# A nanobody against a PepSY-type domain from Thorsellia

The target is a peptidase propeptide and YPEB domain-containing protein from Thorsellia, possibly a single domain of it: MKTQFFPMLLVASLSILLPNTEVFAKKSEQEMVRDAVRRGEILPLKQILELVNAEFDGDIIEIELDEDDDEWVYEIKVLTPQNRILEIEIDARKGRILDVDHK

The starting binder is a 116-residue nanobody: EVKLVESGGGLVQPGGSLRLSCAASGSTSSLFAMGWYRQTPGKQRDLVADITTYGSTFYGDSVKGRFTISRDNTKNTVYLQMNSLKPEDTAVYYCYGRVGRRPSYWGQGTQVTVSS

Co-folded model of the target and the binder:
Amino acid sequence: MKTQFFPMLLVASLSILLPNTEVFAKKSEQEMVRDAVRRGEILPLKQILELVNAEFDGDIIEIELDEDDDEWVYEIKVLTPQNRILEIEIDARKGRILDVDHK
Amino acid sequence: EVKLVESGGGLVQPGGSLRLSCAASGSTSSLFAMGWYRQTPGKQRDLVADITTYGSTFYGDSVKGRFTISRDNTKNTVYLQMNSLKPEDTAVYYCYGRVGRRPSYWGQGTQVTVSS
Repeated sequence: MKTQFFPMLLVASLSILLPNTEVFAKKSEQEMVRDAVRRGEILPLKQILELVNAEFDGDIIEIELDEDDDEWVYEIKVLTPQNRILEIEIDARKGRILDVDHK
Repeated sequence: EVKLVESGGGLVQPGGSLRLSCAASGSTSSLFAMGWYRQTPGKQRDLVADITTYGSTFYGDSVKGRFTISRDNTKNTVYLQMNSLKPEDTAVYYCYGRVGRRPSYWGQGTQVTVSS
């Protein structure tokens, strides 16, 4: 009875798992946002803050710029003098107030 | 439900003015914004203007500077003052109301015709 030994071929698939794919995604998204602002496709944040301060009383406590259904949307949280939080959604391209949600 | 009733359409000469009104009734407290779209034959409806319950206004590029939207909160009515009218403004104008980002309610439409 012949016992056959196959040498174990250690296939070192060096799958370089990039330990931080979030870093690549965040960097690419930041570059896309900067390019969109430079091309005039997204309003500068300063202009958005002026709109919010003119229309709403309180302190801006959070600012996000998100893509939603292929549209850029500023999401802004304002802490009102009555200790309520308003969540304001603004179309980043044209500065149109899309929604205000009370928390 | 919300019911929208438009008025003020008609025939006007180029360079003239016209004022549209849209009165809302029903559960109007649910509306975040009211305004107008317009439609020419064979085209999609285009946003003309709207105004939010916070008084923030928005205008389409082709009407900015010529049209003014306003709101009378005591009557739940919005007005569209259309000045310096052009033949290109000829369309059916639809009042609309929205609860969120997209139109939720539509009026019947009123014809605006700009012609000599």

Numbering is sequential along each chain and follows no antibody scheme. All structures and effects on binding described here are computed, not measured.

The target site includes a strand running from Arg96 to Val100, Glu89 on another strand, Lys94 in a loop, and the helical residues Leu51, Ala54 and Glu55.

In the starting complex, binder Phe32 of CDR1 covers target residues 97 to 100. Target Arg96 meets the binder's Leu47, Asp50, Phe58 and Tyr96, while binder Tyr54 and Ser56 extend the CDR2 contact. From CDR3, Arg98 hydrogen-bonds to the target backbone and Arg101 pairs with acidic side chains.

Each mutant is built on the best design so far, called the reference, and compared with it. Mutations always refer to the binder.

## Phe58Glu

Phe58Glu is predicted to bind more weakly. In the reference, this CDR2 ring lies against target Lys94 and Arg96; the mutant cannot be placed with confidence. A carboxylate might seem a natural partner for two basic residues, but their long side chains also offer surface for an aromatic ring, and that packing is probably worth more here.

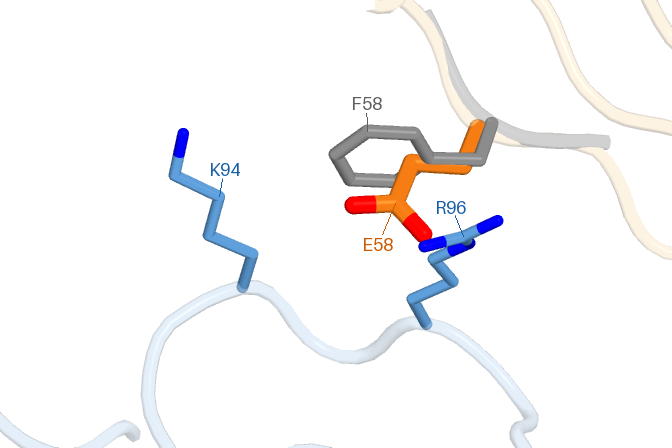
Phe58Glu overlaid on the reference pose by target Lys94 and Arg96, with the old side chain gray, the new one orange and target residues blue. The close-ups each come from a single predicted structure, whose polar contacts are dashed; only those that persist from model to model count as bonds in the text.

## Arg98Tyr

Computed binding goes down with Arg98Tyr. Binder Arg98 sits near the like charge of target Arg96, but it also hydrogen-bonds to the backbone of target Ile97 and Leu98. The tyrosine mutant has no reliable pose, which suggests that these bonds outweigh any repulsion.

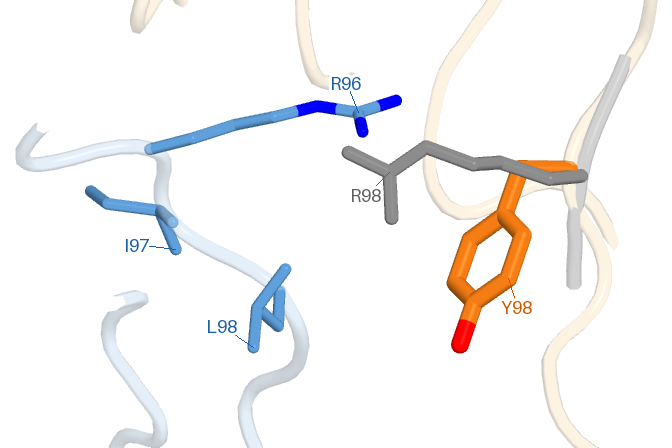
Arg98Tyr overlaid on the reference pose, with target Arg96, Ile97 and Leu98.

## Phe58Tyr/Arg102Ser

Phe58Tyr/Arg102Ser leaves the modelled interaction about the same. Tyrosine keeps the ring against target Lys94 and Arg96. In CDR3, binder Arg102 only grazes target Asp69, so little is lost when serine makes no lasting contact. The hydrogen bond from binder Tyr96 to target Arg96 also disappears. The starting design remains the reference.

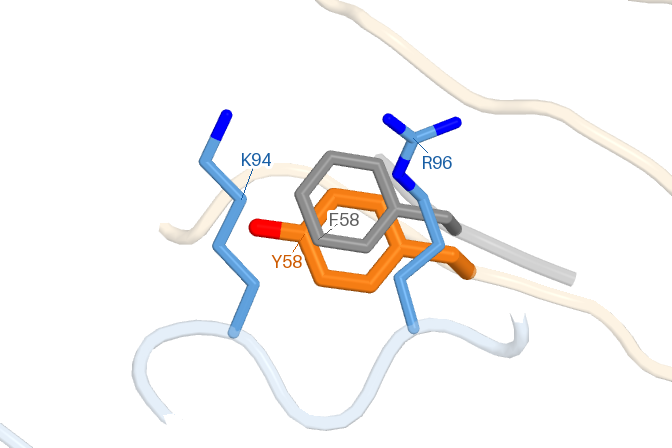
Phe58Tyr beside target Lys94 and Arg96.

## Tyr54Leu/Ser56His

Predicted binding is essentially unchanged by Tyr54Leu/Ser56His. Leucine retains the tyrosine's contact with target Val100 but gives up target Phe56 and a hydrogen bond to target His102. Histidine keeps the serine's contact with target Ile97, adds packing against target Glu55 and Phe56, and hydrogen-bonds to that glutamate. Gains and losses within CDR2 may cancel, and neither mutation is kept.

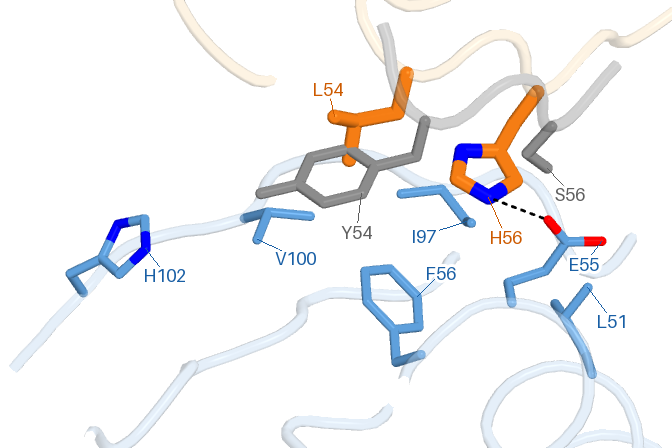
Tyr54Leu/Ser56His with target Leu51, Glu55, Phe56, Ile97, Val100 and His102.

## Phe32Leu/Asp50Glu

The Phe32Leu/Asp50Glu mutant is predicted to bind more tightly and becomes the reference. Leucine covers less of the strand than phenylalanine, touching only target Asp99 and Val100. Glutamate, one methylene longer than aspartate, preserves the CDR2 salt bridge to target Arg96 and also packs against it.

Elsewhere, binder Ser56 gains contact with target Glu55, and binder Tyr96 loses its hydrogen bond. The extra reach of glutamate is a plausible benefit, but this pair does not separate the two mutations.

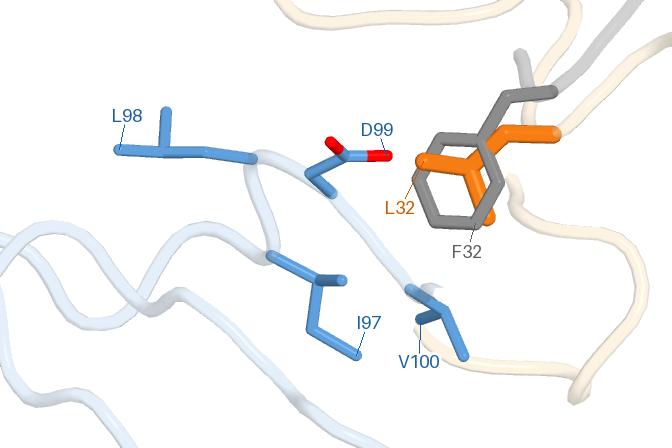
Phe32Leu against target Ile97, Leu98, Asp99 and Val100.

## Ser56Thr/Phe58Tyr/Arg101His

With Ser56Thr/Phe58Tyr/Arg101His the modelled interaction gets stronger, and all three mutations are carried forward. Threonine trades the serine's contacts with target Glu55 for packing on target Phe56, while still touching target Ile97. Binder Tyr58 keeps the ring's usual partners.

In CDR3, histidine replaces the arginine's salt bridges to target Asp68 and Glu89 with hydrogen bonds to target Glu71 and Glu89, and it packs on target Glu71 and Leu98. A compact polar ring may suit this acidic patch, though no single mutation can be credited. The gain comes despite binder Leu32 leaving target Val100 and binder Tyr54 losing its hydrogen bond to target His102.

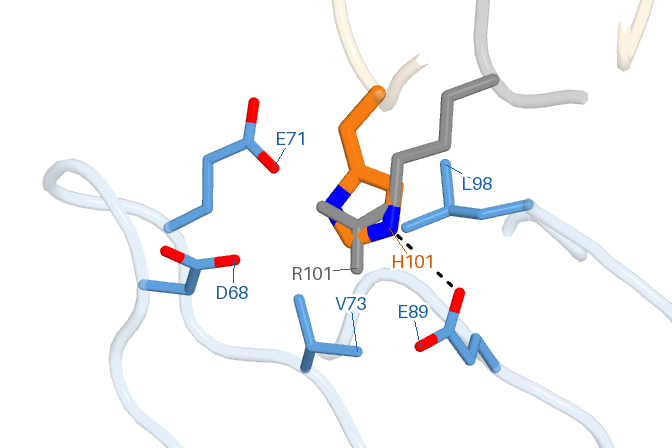
Arg101His among target Asp68, Glu71, Val73, Glu89 and Leu98.

## Glu50Gly/Thr56Ile/Arg98Tyr

Computed binding falls steeply for Glu50Gly/Thr56Ile/Arg98Tyr, and the complex has no dependable pose. Glycine removes the salt bridge to target Arg96, isoleucine enlarges the side chain facing target Phe56 and Ile97, and tyrosine replaces the arginine bonded to the backbone of target Leu98. Arg98Tyr was already unfavorable alone, and losing a second polar anchor probably adds to the cost.

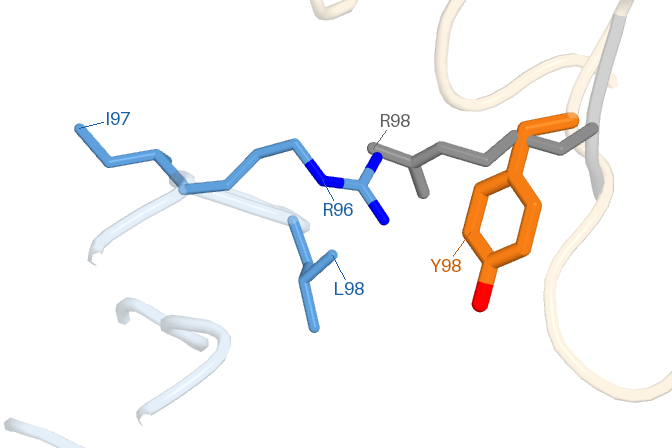
Arg98Tyr overlaid on the reference pose, near target Arg96, Ile97 and Leu98.

## Thr52Tyr/Tyr96Trp

Thr52Tyr/Tyr96Trp is far inferior by the score. In the reference, binder Thr52 of CDR2 only brushes target Ile97, and binder Tyr96 of CDR3 scarcely reaches target Arg96. Both replacements add bulk, so crowding is possible, but the mutant's placement is too uncertain to show which is responsible.

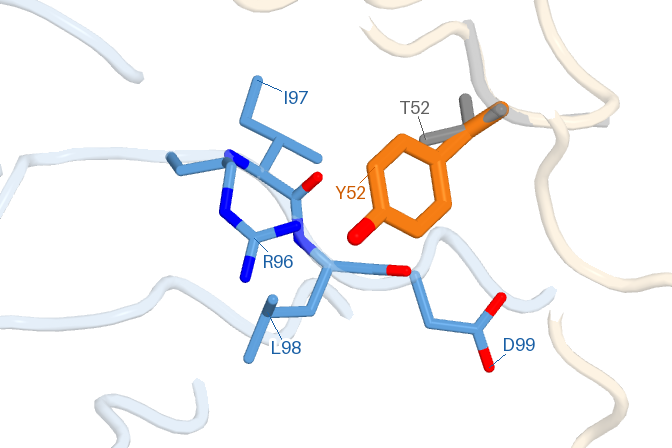
Thr52Tyr overlaid on the reference pose, with target Arg96, Ile97, Leu98 and Asp99.

## Tyr54Leu/Thr56Met

The modelled interaction gets much weaker with Tyr54Leu/Thr56Met. The reference rests Tyr54 on target Val100 and His102, and Thr56 on target Phe56 and Ile97; no trustworthy pose emerges for the mutant. Leucine was tolerated earlier alongside histidine at binder position 56, so the fault may lie with the flexible, nonpolar methionine, the combination or the changed background.

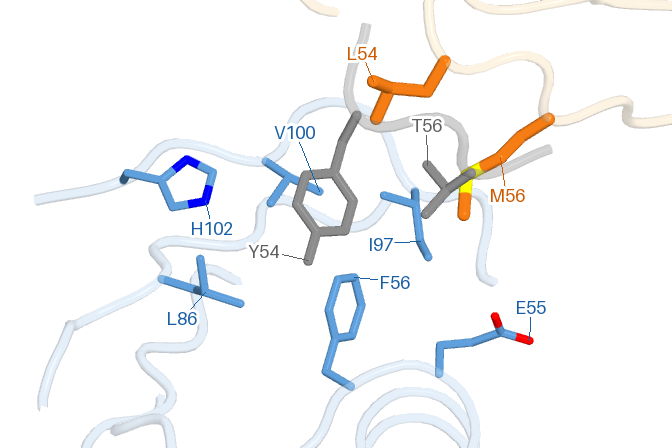
Tyr54Leu/Thr56Met with target Glu55, Phe56, Leu86, Ile97, Val100 and His102.

## Leu32Gly/Tyr96Gly/Arg98Lys

Leu32Gly/Tyr96Gly/Arg98Lys is predicted to bind far more weakly, with no well-defined pose. The glycines remove the leucine's packing on target Asp99 and the tyrosine's marginal contact with target Arg96, and may loosen the binder's backbone. Lysine keeps the positive charge but lacks the flat guanidinium group that makes arginine a versatile hydrogen-bond donor. Any of these changes could contribute.

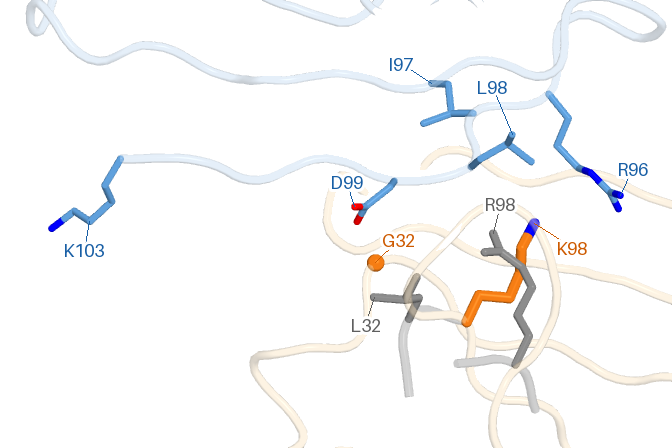
Leu32Gly and Arg98Lys with target Arg96, Ile97, Leu98, Asp99 and Lys103.

## Thr52Asn/Tyr54Phe/Arg98Asn

Thr52Asn/Tyr54Phe/Arg98Asn sharply lowers computed binding and leaves the pose unresolved. The first two mutations alter a faint contact with target Ile97 and remove the hydroxyl from the ring on target Val100 and His102. Asparagine at binder position 98 is probably too short to reach the backbone of target Leu98 as arginine does. That fits the other Arg98 replacements, although its share is not isolated.

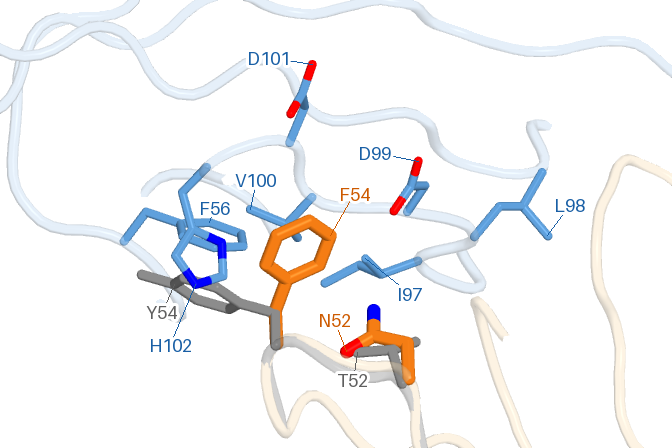
Thr52Asn and Tyr54Phe overlaid on the reference pose, by target Phe56 and Ile97 through His102.

## Thr52Tyr

Computed binding goes up with Thr52Tyr alone, giving a new reference. Where threonine hardly met target Ile97, tyrosine packs against target Leu51, Glu55 and Ile97 and hydrogen-bonds to the Ile97 backbone. Its length and polar tip appear well suited to spanning helix and strand.

The pose shifts. Binder Leu32 gains target Ile97 and Val100, and binder Thr53 makes a backbone hydrogen bond to target Glu55. In exchange, binder Tyr54, Thr56 and Arg98 stop packing on target Val100, Ile97 and Leu98, respectively. Since Thr52Tyr/Tyr96Trp was built on the same reference, its loss now points to the tryptophan, at least in that combination.

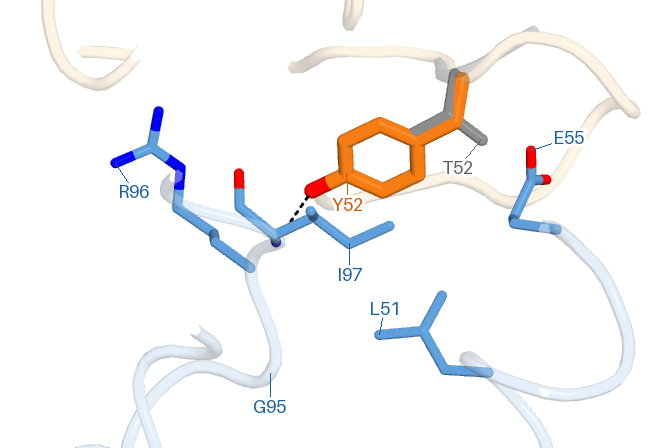
Thr52Tyr with target Leu51, Glu55, Gly95, Arg96 and Ile97, the previous binder overlaid on the new pose.

## Glu50Asp/Tyr52Thr

Restoring two starting residues, Glu50Asp/Tyr52Thr, makes the modelled interaction much weaker. Aspartate still forms the salt bridge to target Arg96 and packs against it, but threonine loses the helix contacts and the backbone hydrogen bond, merely skimming target Ile97 and Leu98. The pose shifts again, reversing the neighboring gains and losses that came with Tyr52. Removal of the ring is the likelier main cause, though the shorter acid may contribute.

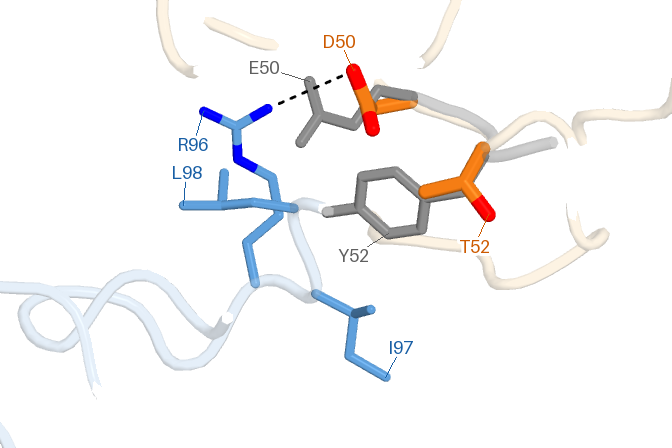
Glu50Asp/Tyr52Thr with target Arg96, Ile97 and Leu98, the previous binder overlaid on the new pose.

## Tyr54His/Tyr96Ala

Tyr54His/Tyr96Ala is superior by the score, and both mutations are kept. Histidine preserves the tyrosine's packing and backbone hydrogen bond with target Glu55 and adds a bond to that residue's main chain.

Alanine gives up a marginal contact with target Arg96, which now hydrogen-bonds to Tyr37 of the binder framework and packs against binder Glu50. The smaller side chain may let the target arginine settle between them, but either mutation could account for the gain. Binder Tyr52 meanwhile loses contact with target Leu51.

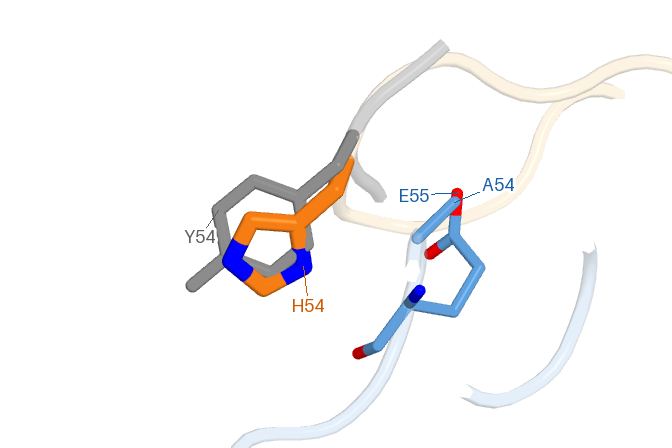
Tyr54His beside target Ala54 and Glu55.

## Gly100Ile

Predicted binding goes down with Gly100Ile. Despite its size, isoleucine makes no more than the glycine's glancing contact with target Leu98 and Asp99. Next to it, binder His101 loses its hydrogen bond to target Glu89 and its packing on target Asp99, while binder Leu32 leaves target Val100. CDR3 may need glycine's backbone freedom to position the histidine, and the glycine stays.

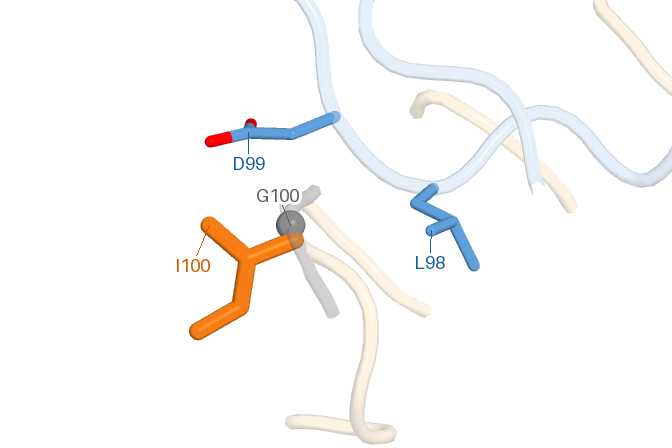
Gly100Ile near target Leu98 and Asp99.

## Thr53Ser

Thr53Ser makes no appreciable difference to computed binding. Both residues form the same backbone hydrogen bond with target Glu55, so the threonine methyl group seems dispensable. The reference is retained.

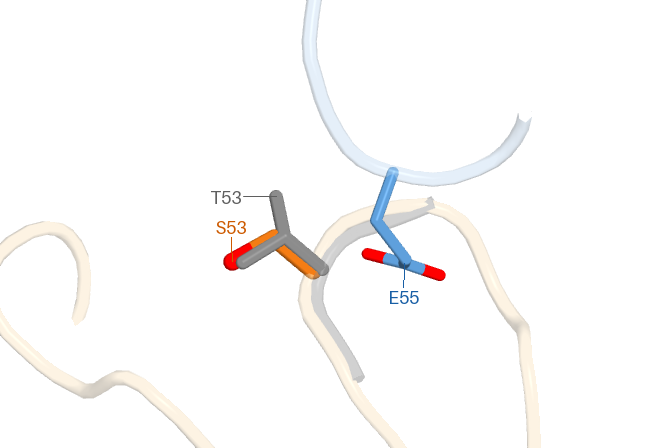
Thr53Ser beside target Glu55.

## The resulting design

The best design is the Tyr54His/Tyr96Ala mutant. It has a confidently modelled interface and is predicted to bind far more tightly than the starting nanobody. In full, it carries Phe32Leu/Asp50Glu/Thr52Tyr/Tyr54His/Ser56Thr/Phe58Tyr/Tyr96Ala/Arg101His.

Its sequence is: EVKLVESGGGLVQPGGSLRLSCAASGSTSSLLAMGWYRQTPGKQRDLVAEIYTHGTTYYGDSVKGRFTISRDNTKNTVYLQMNSLKPEDTAVYYCAGRVGHRPSYWGQGTQVTVSS

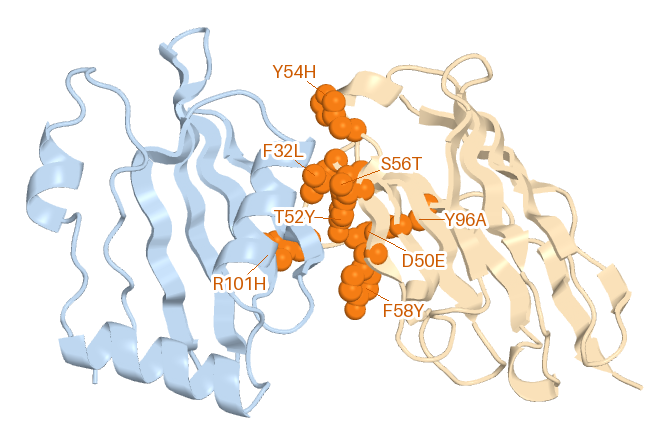
The final complex, with the target pale blue, the binder pale orange and side chains that differ from the start as orange spheres.

## What the target wants from a binder

Around target Arg96, the predictions favor an acid at binder position 50, glutamate in the best design, supported by framework Tyr37 and Leu47. An aromatic ring at binder position 58, phenylalanine or tyrosine, covers target Lys94 and Arg96.

Along the target strand, they favor binder Arg98 for hydrogen bonds to the Ile97 and Leu98 backbone, and a hydrophobic residue such as binder Leu32 for packing. Binder His101 bonds to target Glu89 and the Leu98 backbone, apparently helped by the preceding glycine.

Toward the helix, binder Tyr52 is the one gain traced to a single mutation, linking target Ile97 with Glu55. Binder residues 53 to 56 grip that glutamate largely through backbone hydrogen bonds, with histidine at 54, threonine at 56 and either threonine or serine at 53.

The predictions argue against glutamate at binder position 58, isoleucine at 100, tryptophan at 96 alongside Tyr52, and replacing Arg98. Glycine at binder position 32 or 50 and larger nonpolar residues at 56 also warrant caution, though they appear only in combination with other mutations.